A methionine just before the C-terminal proline marks this site on an AMP-binding enzyme from Actinomycetes. It offers a flexible, nonpolar side chain close to a glutamate-rich helix and a short hydrophobic strand. The binder is a nanobody, numbered sequentially rather than by an antibody scheme. Every structure here, and every verdict on binding, comes from computation rather than measurement.

Target: MYPAEVEKAILADPDILECAVIGVPDYRWGEVGRAVLVPRPGADVGPEKVLASLADRLARYKIPKSAVLAAEIPRNAAGKILKTRLREEYGMP

Starting nanobody: QVQLQESGGGLVQPGGSLRLSCAASGSTISSYNLGWYRQPPGKQREWVATIYRRGIINYADSVKGRFAISRDNAKNTVYLQMNDLKPEDTAVYYCNAYRGGRNSWGQGTQVTVSS

## Trial 1: position 56

Ile56→Ala shortens a CDR2 side chain that lies against the target's Leu69, Ala70 and Ala71. Predicted binding worsens. No reliable pose emerges, probably because a methyl group cannot cover this nonpolar stretch.

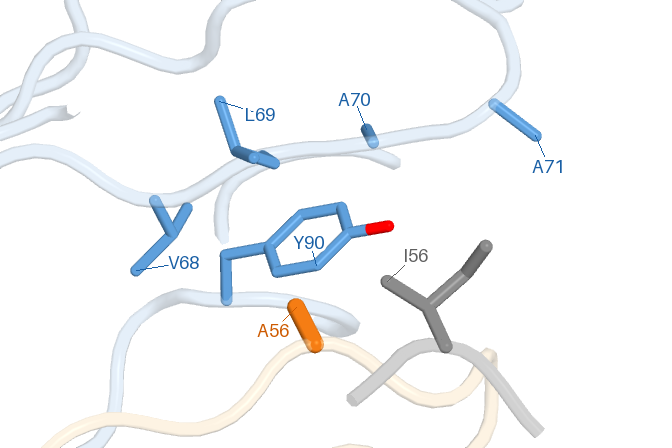
Ile56→Ala near target Leu69, Ala70 and Ala71, with the old side chain gray, the new orange and target residues blue. These views use one predicted model apiece and draw its polar contacts as dashes; the text follows the consensus of the predictions, so the two can differ.

## Trial 2: positions 33 and 34

Asn33→Asp + Leu34→Met alters CDR1, where Asn33 hydrogen-bonds to the backbone of target Glu89 and Leu34 grazes target Met92. This variant's computed binding is weaker than that of the running best. Its placement is uncertain. Aspartate may be unwelcome beside an acidic helix, though either swap could be responsible.

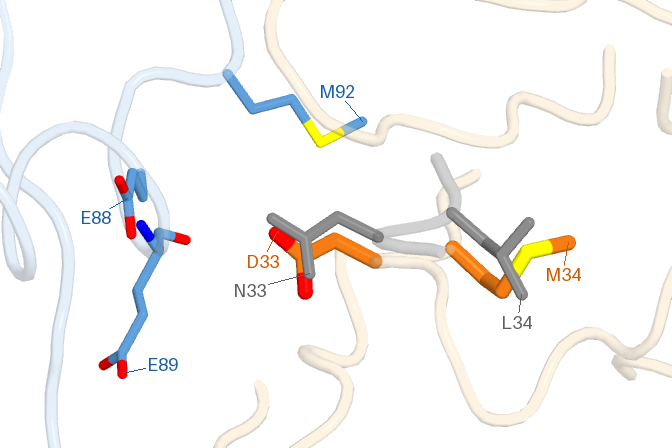
Asn33→Asp + Leu34→Met with target Glu88, Glu89 and Met92.

## Trial 3: position 100

Gly100→Tyr adds a ring where CDR3 brushes target Glu88. Our model suggests that recognition is essentially unaffected. The tyrosine finds no lasting partner, which may explain the indifference, although the binder's Trp105 now meets target Pro93. The starting design stays.

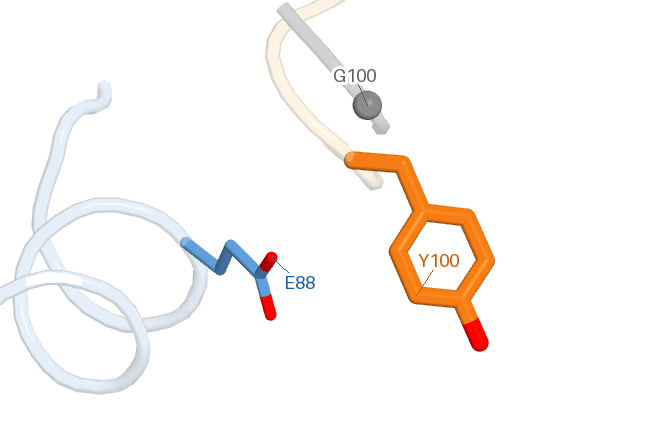
Gly100→Tyr beside target Glu88.

## Trial 4: positions 33 and 100

Asn33→Met + Gly100→His replaces the amide bonded to target Glu89's backbone and the glycine near target Glu88. The pair presumably makes the binder inferior to the running best in predicted binding. No dependable pose is found. Methionine cannot donate the amide's hydrogen bond, a plausible but unisolated cause.

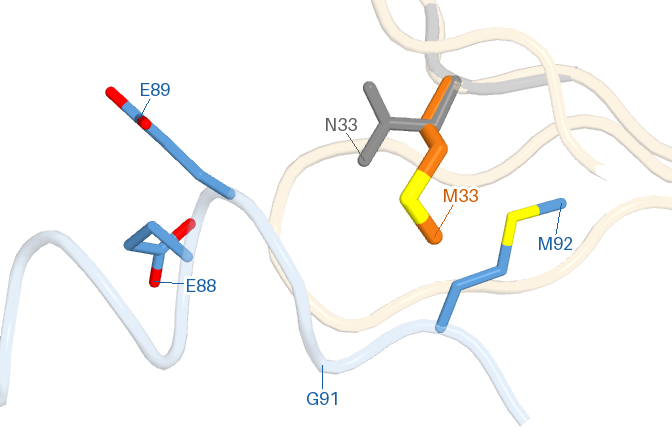
Asn33→Met, laid onto the earlier pose, near target Glu89 and Met92.

## Trial 5: positions 52 and 103

Tyr52→Arg + Asn103→His changes a CDR2 ring resting on target Tyr90 and a CDR3 amide resting on target Pro93. If you make both swaps, expected binding goes down. The complex is poorly defined; perhaps a charged chain substitutes badly for an aromatic face.

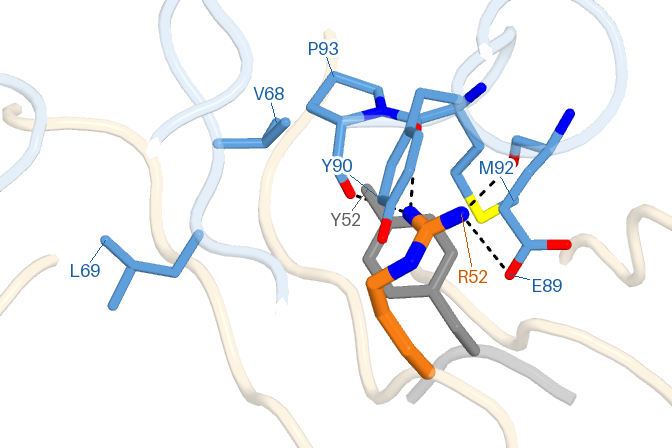
Tyr52→Arg near target Val68, Tyr90 and Met92.

## Trial 6: positions 98 and 100

Tyr98→Arg + Gly100→Tyr removes the CDR3 ring covering target Gly91 and Met92, and again enlarges the glycine near target Glu88. I'd call the pair a predicted loser for binding. The model cannot place it convincingly. Since Gly100→Tyr alone is neutral, suspicion falls on trading the ring at 98 for arginine.

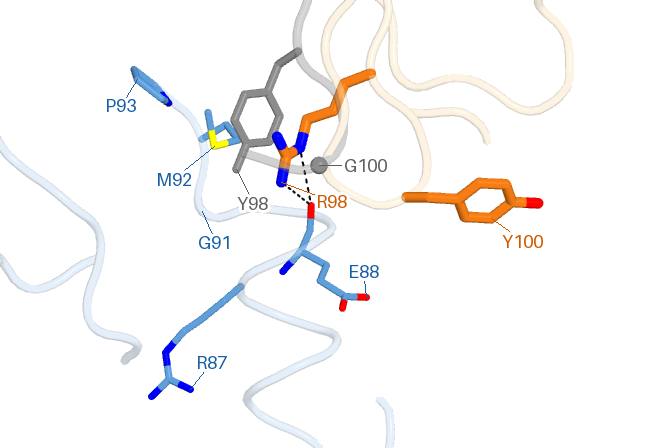
Tyr98→Arg + Gly100→Tyr with target Glu88, Gly91 and Met92.

## Trial 7: positions 35 and 58

Gly35→Asp + Asn58→Ala alters a CDR1 glycine skimming target Met92 and a CDR2 asparagine that sits on target Val68 and Leu69, hydrogen-bonding to the latter's backbone. Modelled binding worsens. No clear pose results. Losing that bond or putting charge beside the methionine could each account for it.

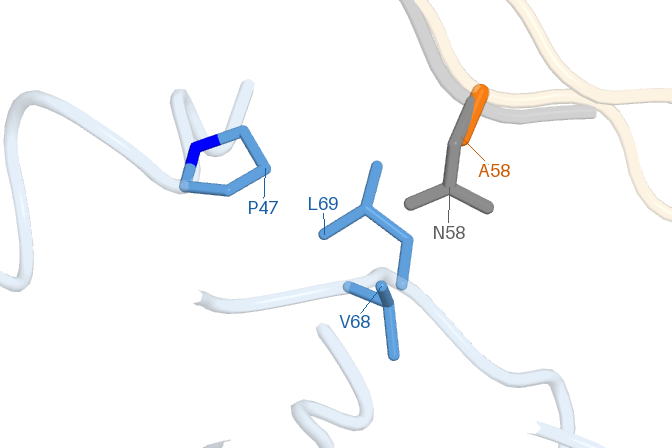
Asn58→Ala, laid onto the earlier pose, beside target Val68 and Leu69.

## Trial 8: positions 96 and 98

Asn96→Leu + Tyr98→Trp changes two CDR3 residues that press on target Met92, the tyrosine also covering Gly91. This variant's predicted binding is stronger, and it becomes the running best.

The pose shifts. Trp98 keeps contact with target Met92 and hydrogen-bonds to the backbone of Glu88 and Glu89, while Leu96 only grazes Met92. The binder's Arg54 settles against target Glu72. Its Asn33 and Tyr37 lose their bonds to the target backbone, and its Thr50 leaves Met92. Indole, combining a broad face with a hydrogen-bond donor, seems well matched to this helix end, but the leucine may share the credit.

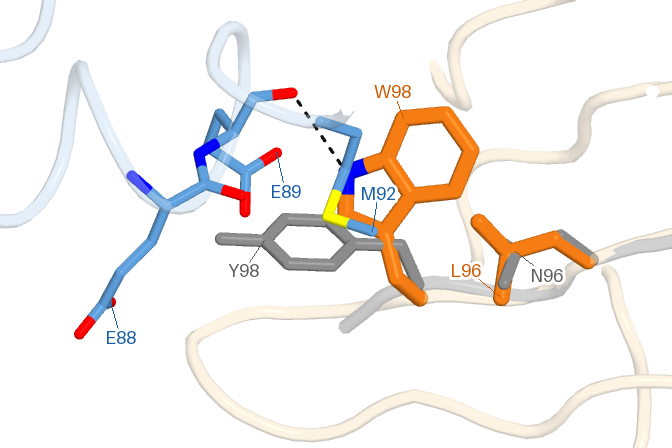
Asn96→Leu + Tyr98→Trp with target Glu88, Glu89 and Met92, the old binder laid onto the new pose.

## Trial 9: position 54

Arg54→Val removes a CDR2 side chain that lies along target Glu72 and forms a salt bridge with it. Our model suggests that this hinders recognition. Valine makes only glancing contact with target Tyr90. The binder's Asn33, Tyr37 and Thr50 recover their earlier contacts, but Trp98 loses its bond to target Glu89. A short, nonpolar side chain apparently offers too little in return for the arginine.

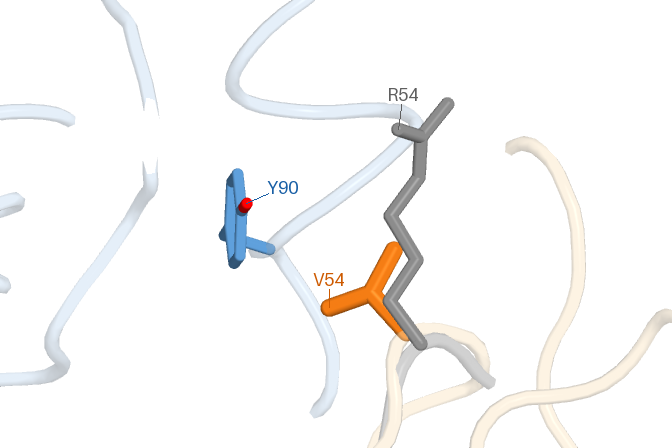
Arg54→Val near target Tyr90, the old binder laid onto the new pose.

## Trial 10: positions 31 and 100

Ser31→Leu + Gly100→Asn changes a CDR1 serine with no steady partner and a glycine whose backbone now hydrogen-bonds to target Glu89. In predicted binding, the result is inferior to the running best. Leu31 remains unengaged, Asn100 merely brushes target Glu88, and the binder's Arg54 packs less closely against target Glu72. The lost backbone bond may matter, since glycine could favor the loop shape this pose needs.

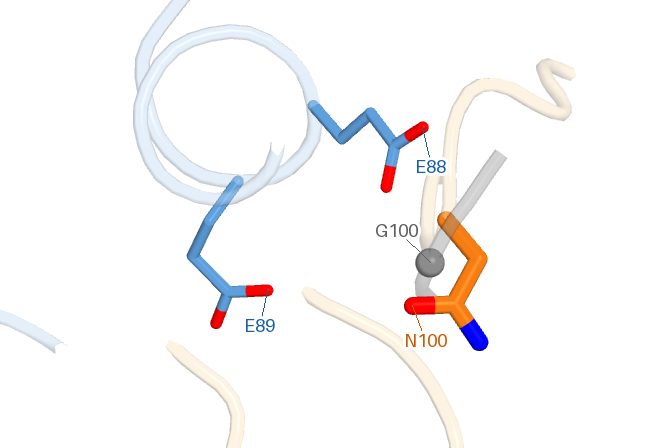
Gly100→Asn beside target Glu88 and Glu89.

## Trial 11: positions 33 and 98

Asn33→His + Trp98→Thr replaces an amide hydrogen-bonded to target Glu89 and the indole linking target Glu88, Glu89 and Met92. If you make these swaps, computed binding goes down sharply. No trustworthy pose remains. Threonine probably lacks the indole's reach, though histidine may contribute.

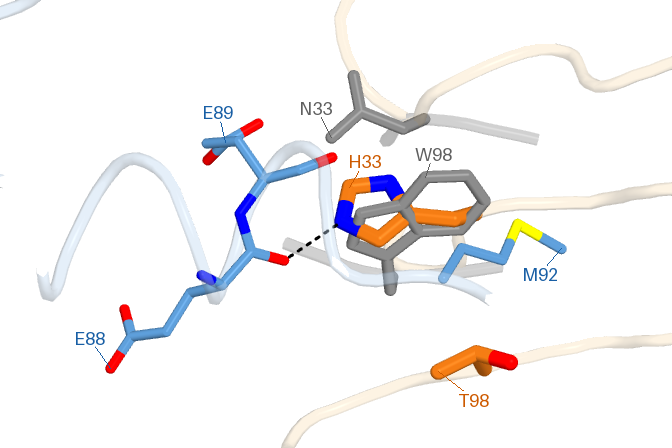
Asn33→His + Trp98→Thr with target Glu88, Glu89 and Met92.

## Trial 12: positions 98 and 103

Trp98→Val + Asn103→Tyr replaces the same indole, along with an asparagine now just touching target Met92. I'd call this a heavy loser in predicted binding. The arrangement is unresolved. Both variants with a small residue at 98 fare badly, implicating the missing ring, although each carries another swap.

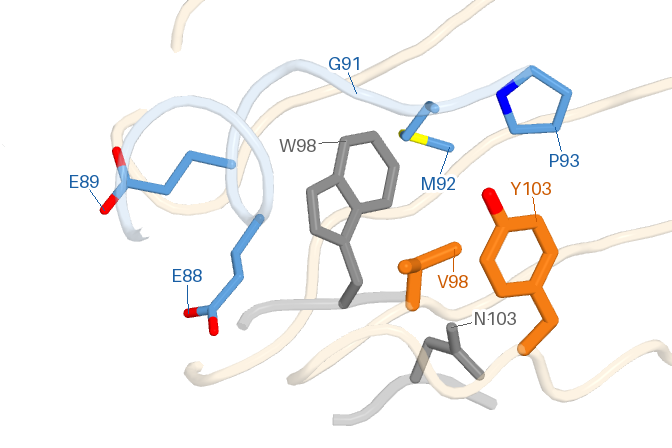
Trp98→Val + Asn103→Tyr near target Glu89, Met92 and Pro93.

## Trial 13: position 56

Ile56→Ala returns on the current running best, whose isoleucine still covers target Leu69, Ala70 and Ala71. Expected binding worsens greatly. Again there is no credible pose. The same lone swap hurts in both backgrounds, suggesting that this hydrophobic contact is an anchor.

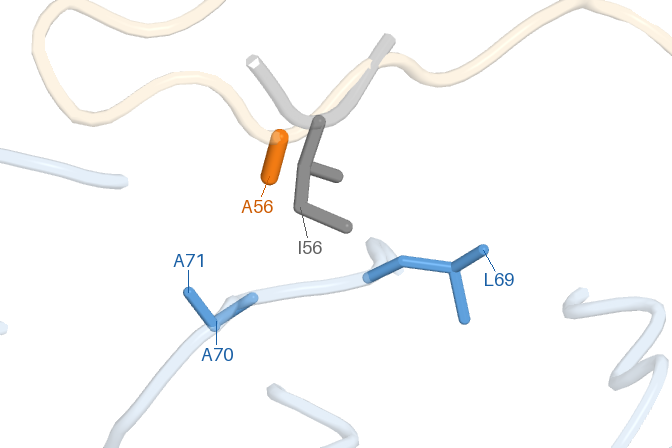
Ile56→Ala beside target Leu69, Ala70 and Ala71.

## Trial 14: positions 54 and 56

Arg54→Tyr + Ile56→Thr replaces the salt-bridge partner of target Glu72 and the isoleucine over target Leu69 to Ala71. This variant's modelled binding is weaker than that of the running best. Its docking is uncertain. Smaller, more polar threonine may cover the patch poorly, but the change at 54 confounds that reading.

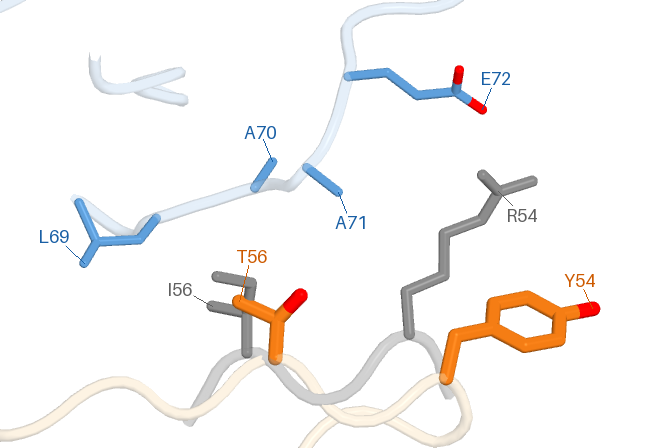
Arg54→Tyr + Ile56→Thr with target Leu69, Ala70, Ala71 and Glu72.

## Trial 15: positions 58 and 96

Asn58→Ser + Leu96→Tyr shortens the residue bonded to target Leu69's backbone and enlarges the one grazing target Met92. Our model suggests that this severely hinders recognition. No pose is convincing. Serine may fall short of the strand, or tyrosine may crowd the methionine.

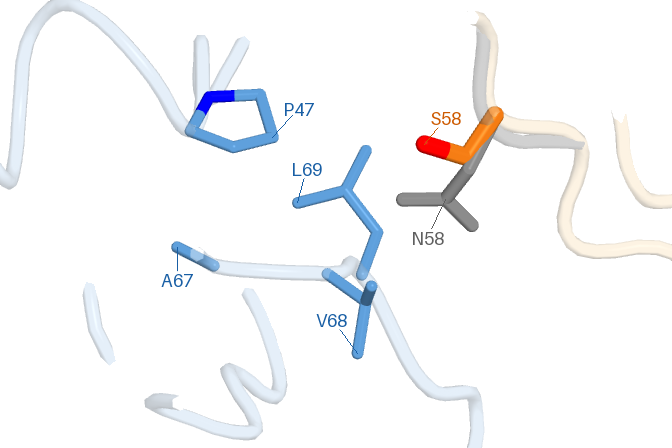
Asn58→Ser, laid onto the earlier pose, near target Val68 and Leu69.

## Trial 16: positions 52 and 54

Tyr52→Phe + Arg54→Gln strips the hydroxyl from the ring on target Tyr90 and neutralizes the partner of target Glu72. In predicted binding, the pair makes the binder far superior, and it becomes the running best.

Phe52 meets both Tyr90 and Met92 of the target, while Gln54 lightly touches its Ala71, Glu89 and Tyr90. The binder's Asn33 and Tyr37 regain their bonds to the target backbone. Trp98 leans on target Glu88 but loses its bond to Glu89, and the binder's Lys64 loses a salt bridge to target Glu48. A less polar ring may sit better among these hydrophobic neighbors, though neither swap is tested alone. The Glu72 salt bridge appears dispensable in this combination.

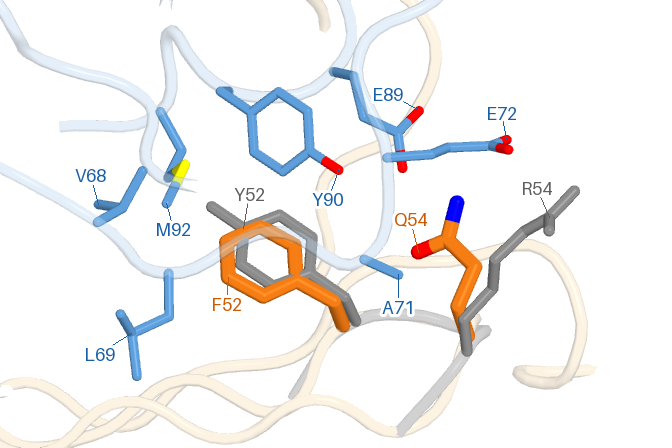
Tyr52→Phe + Arg54→Gln with target Ala71, Glu72, Tyr90 and Met92.

## Trial 17: position 53

Arg53→Lys changes a CDR2 residue that forms a salt bridge with target Glu89. If you make this swap, predicted binding goes up, and the variant becomes the running best.

Lysine keeps the salt bridge. The binder's Phe52 trades target Met92 for Val68, Asn103 rests on Met92, and Trp98 regains its bond to Glu89's backbone, while Asn33 and Tyr37 lose their backbone bonds. The slimmer cation may let its neighbors settle, but the contacts do not clearly explain the gain.

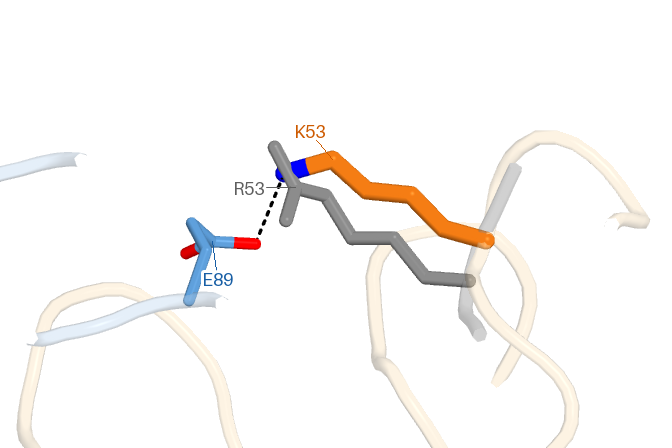
Arg53→Lys beside target Glu89.

## What the target wants

The best design overall carries Tyr52→Phe + Arg53→Lys + Arg54→Gln + Asn96→Leu + Tyr98→Trp. It is predicted to bind far better than the start, with a confidently modelled interface.

Final nanobody: QVQLQESGGGLVQPGGSLRLSCAASGSTISSYNLGWYRQPPGKQREWVATIFKQGIINYADSVKGRFAISRDNAKNTVYLQMNDLKPEDTAVYYCLAWRGGRNSWGQGTQVTVSS

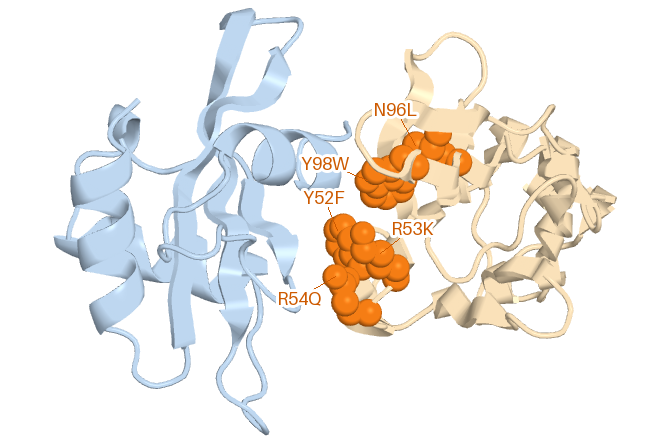
The final complex, with the target pale blue, the binder pale orange and the changed side chains as orange spheres.

The predictions favor nonpolar cover and backbone recognition along target Val68 to Ala71 and at nearby Tyr90. On the binder, that means a bulky aliphatic residue such as isoleucine at 56, asparagine at 58 and phenylalanine at 52, accompanied by neutral glutamine at 54.

They also favor surrounding target Glu89 with a salt bridge from Lys53 and hydrogen bonds from Asn33, Trp98 and the backbone of Gly100. Tryptophan at 98, introduced together with leucine at 96, also covers target Met92.

The predictions argue most directly against alanine at 56 and valine at 54. Evidence from paired swaps also discourages losing the rings at 52 and 98, replacing the asparagines at 33 and 58, and putting aspartate at 33 or 35, near the target's acidic helix and its methionine.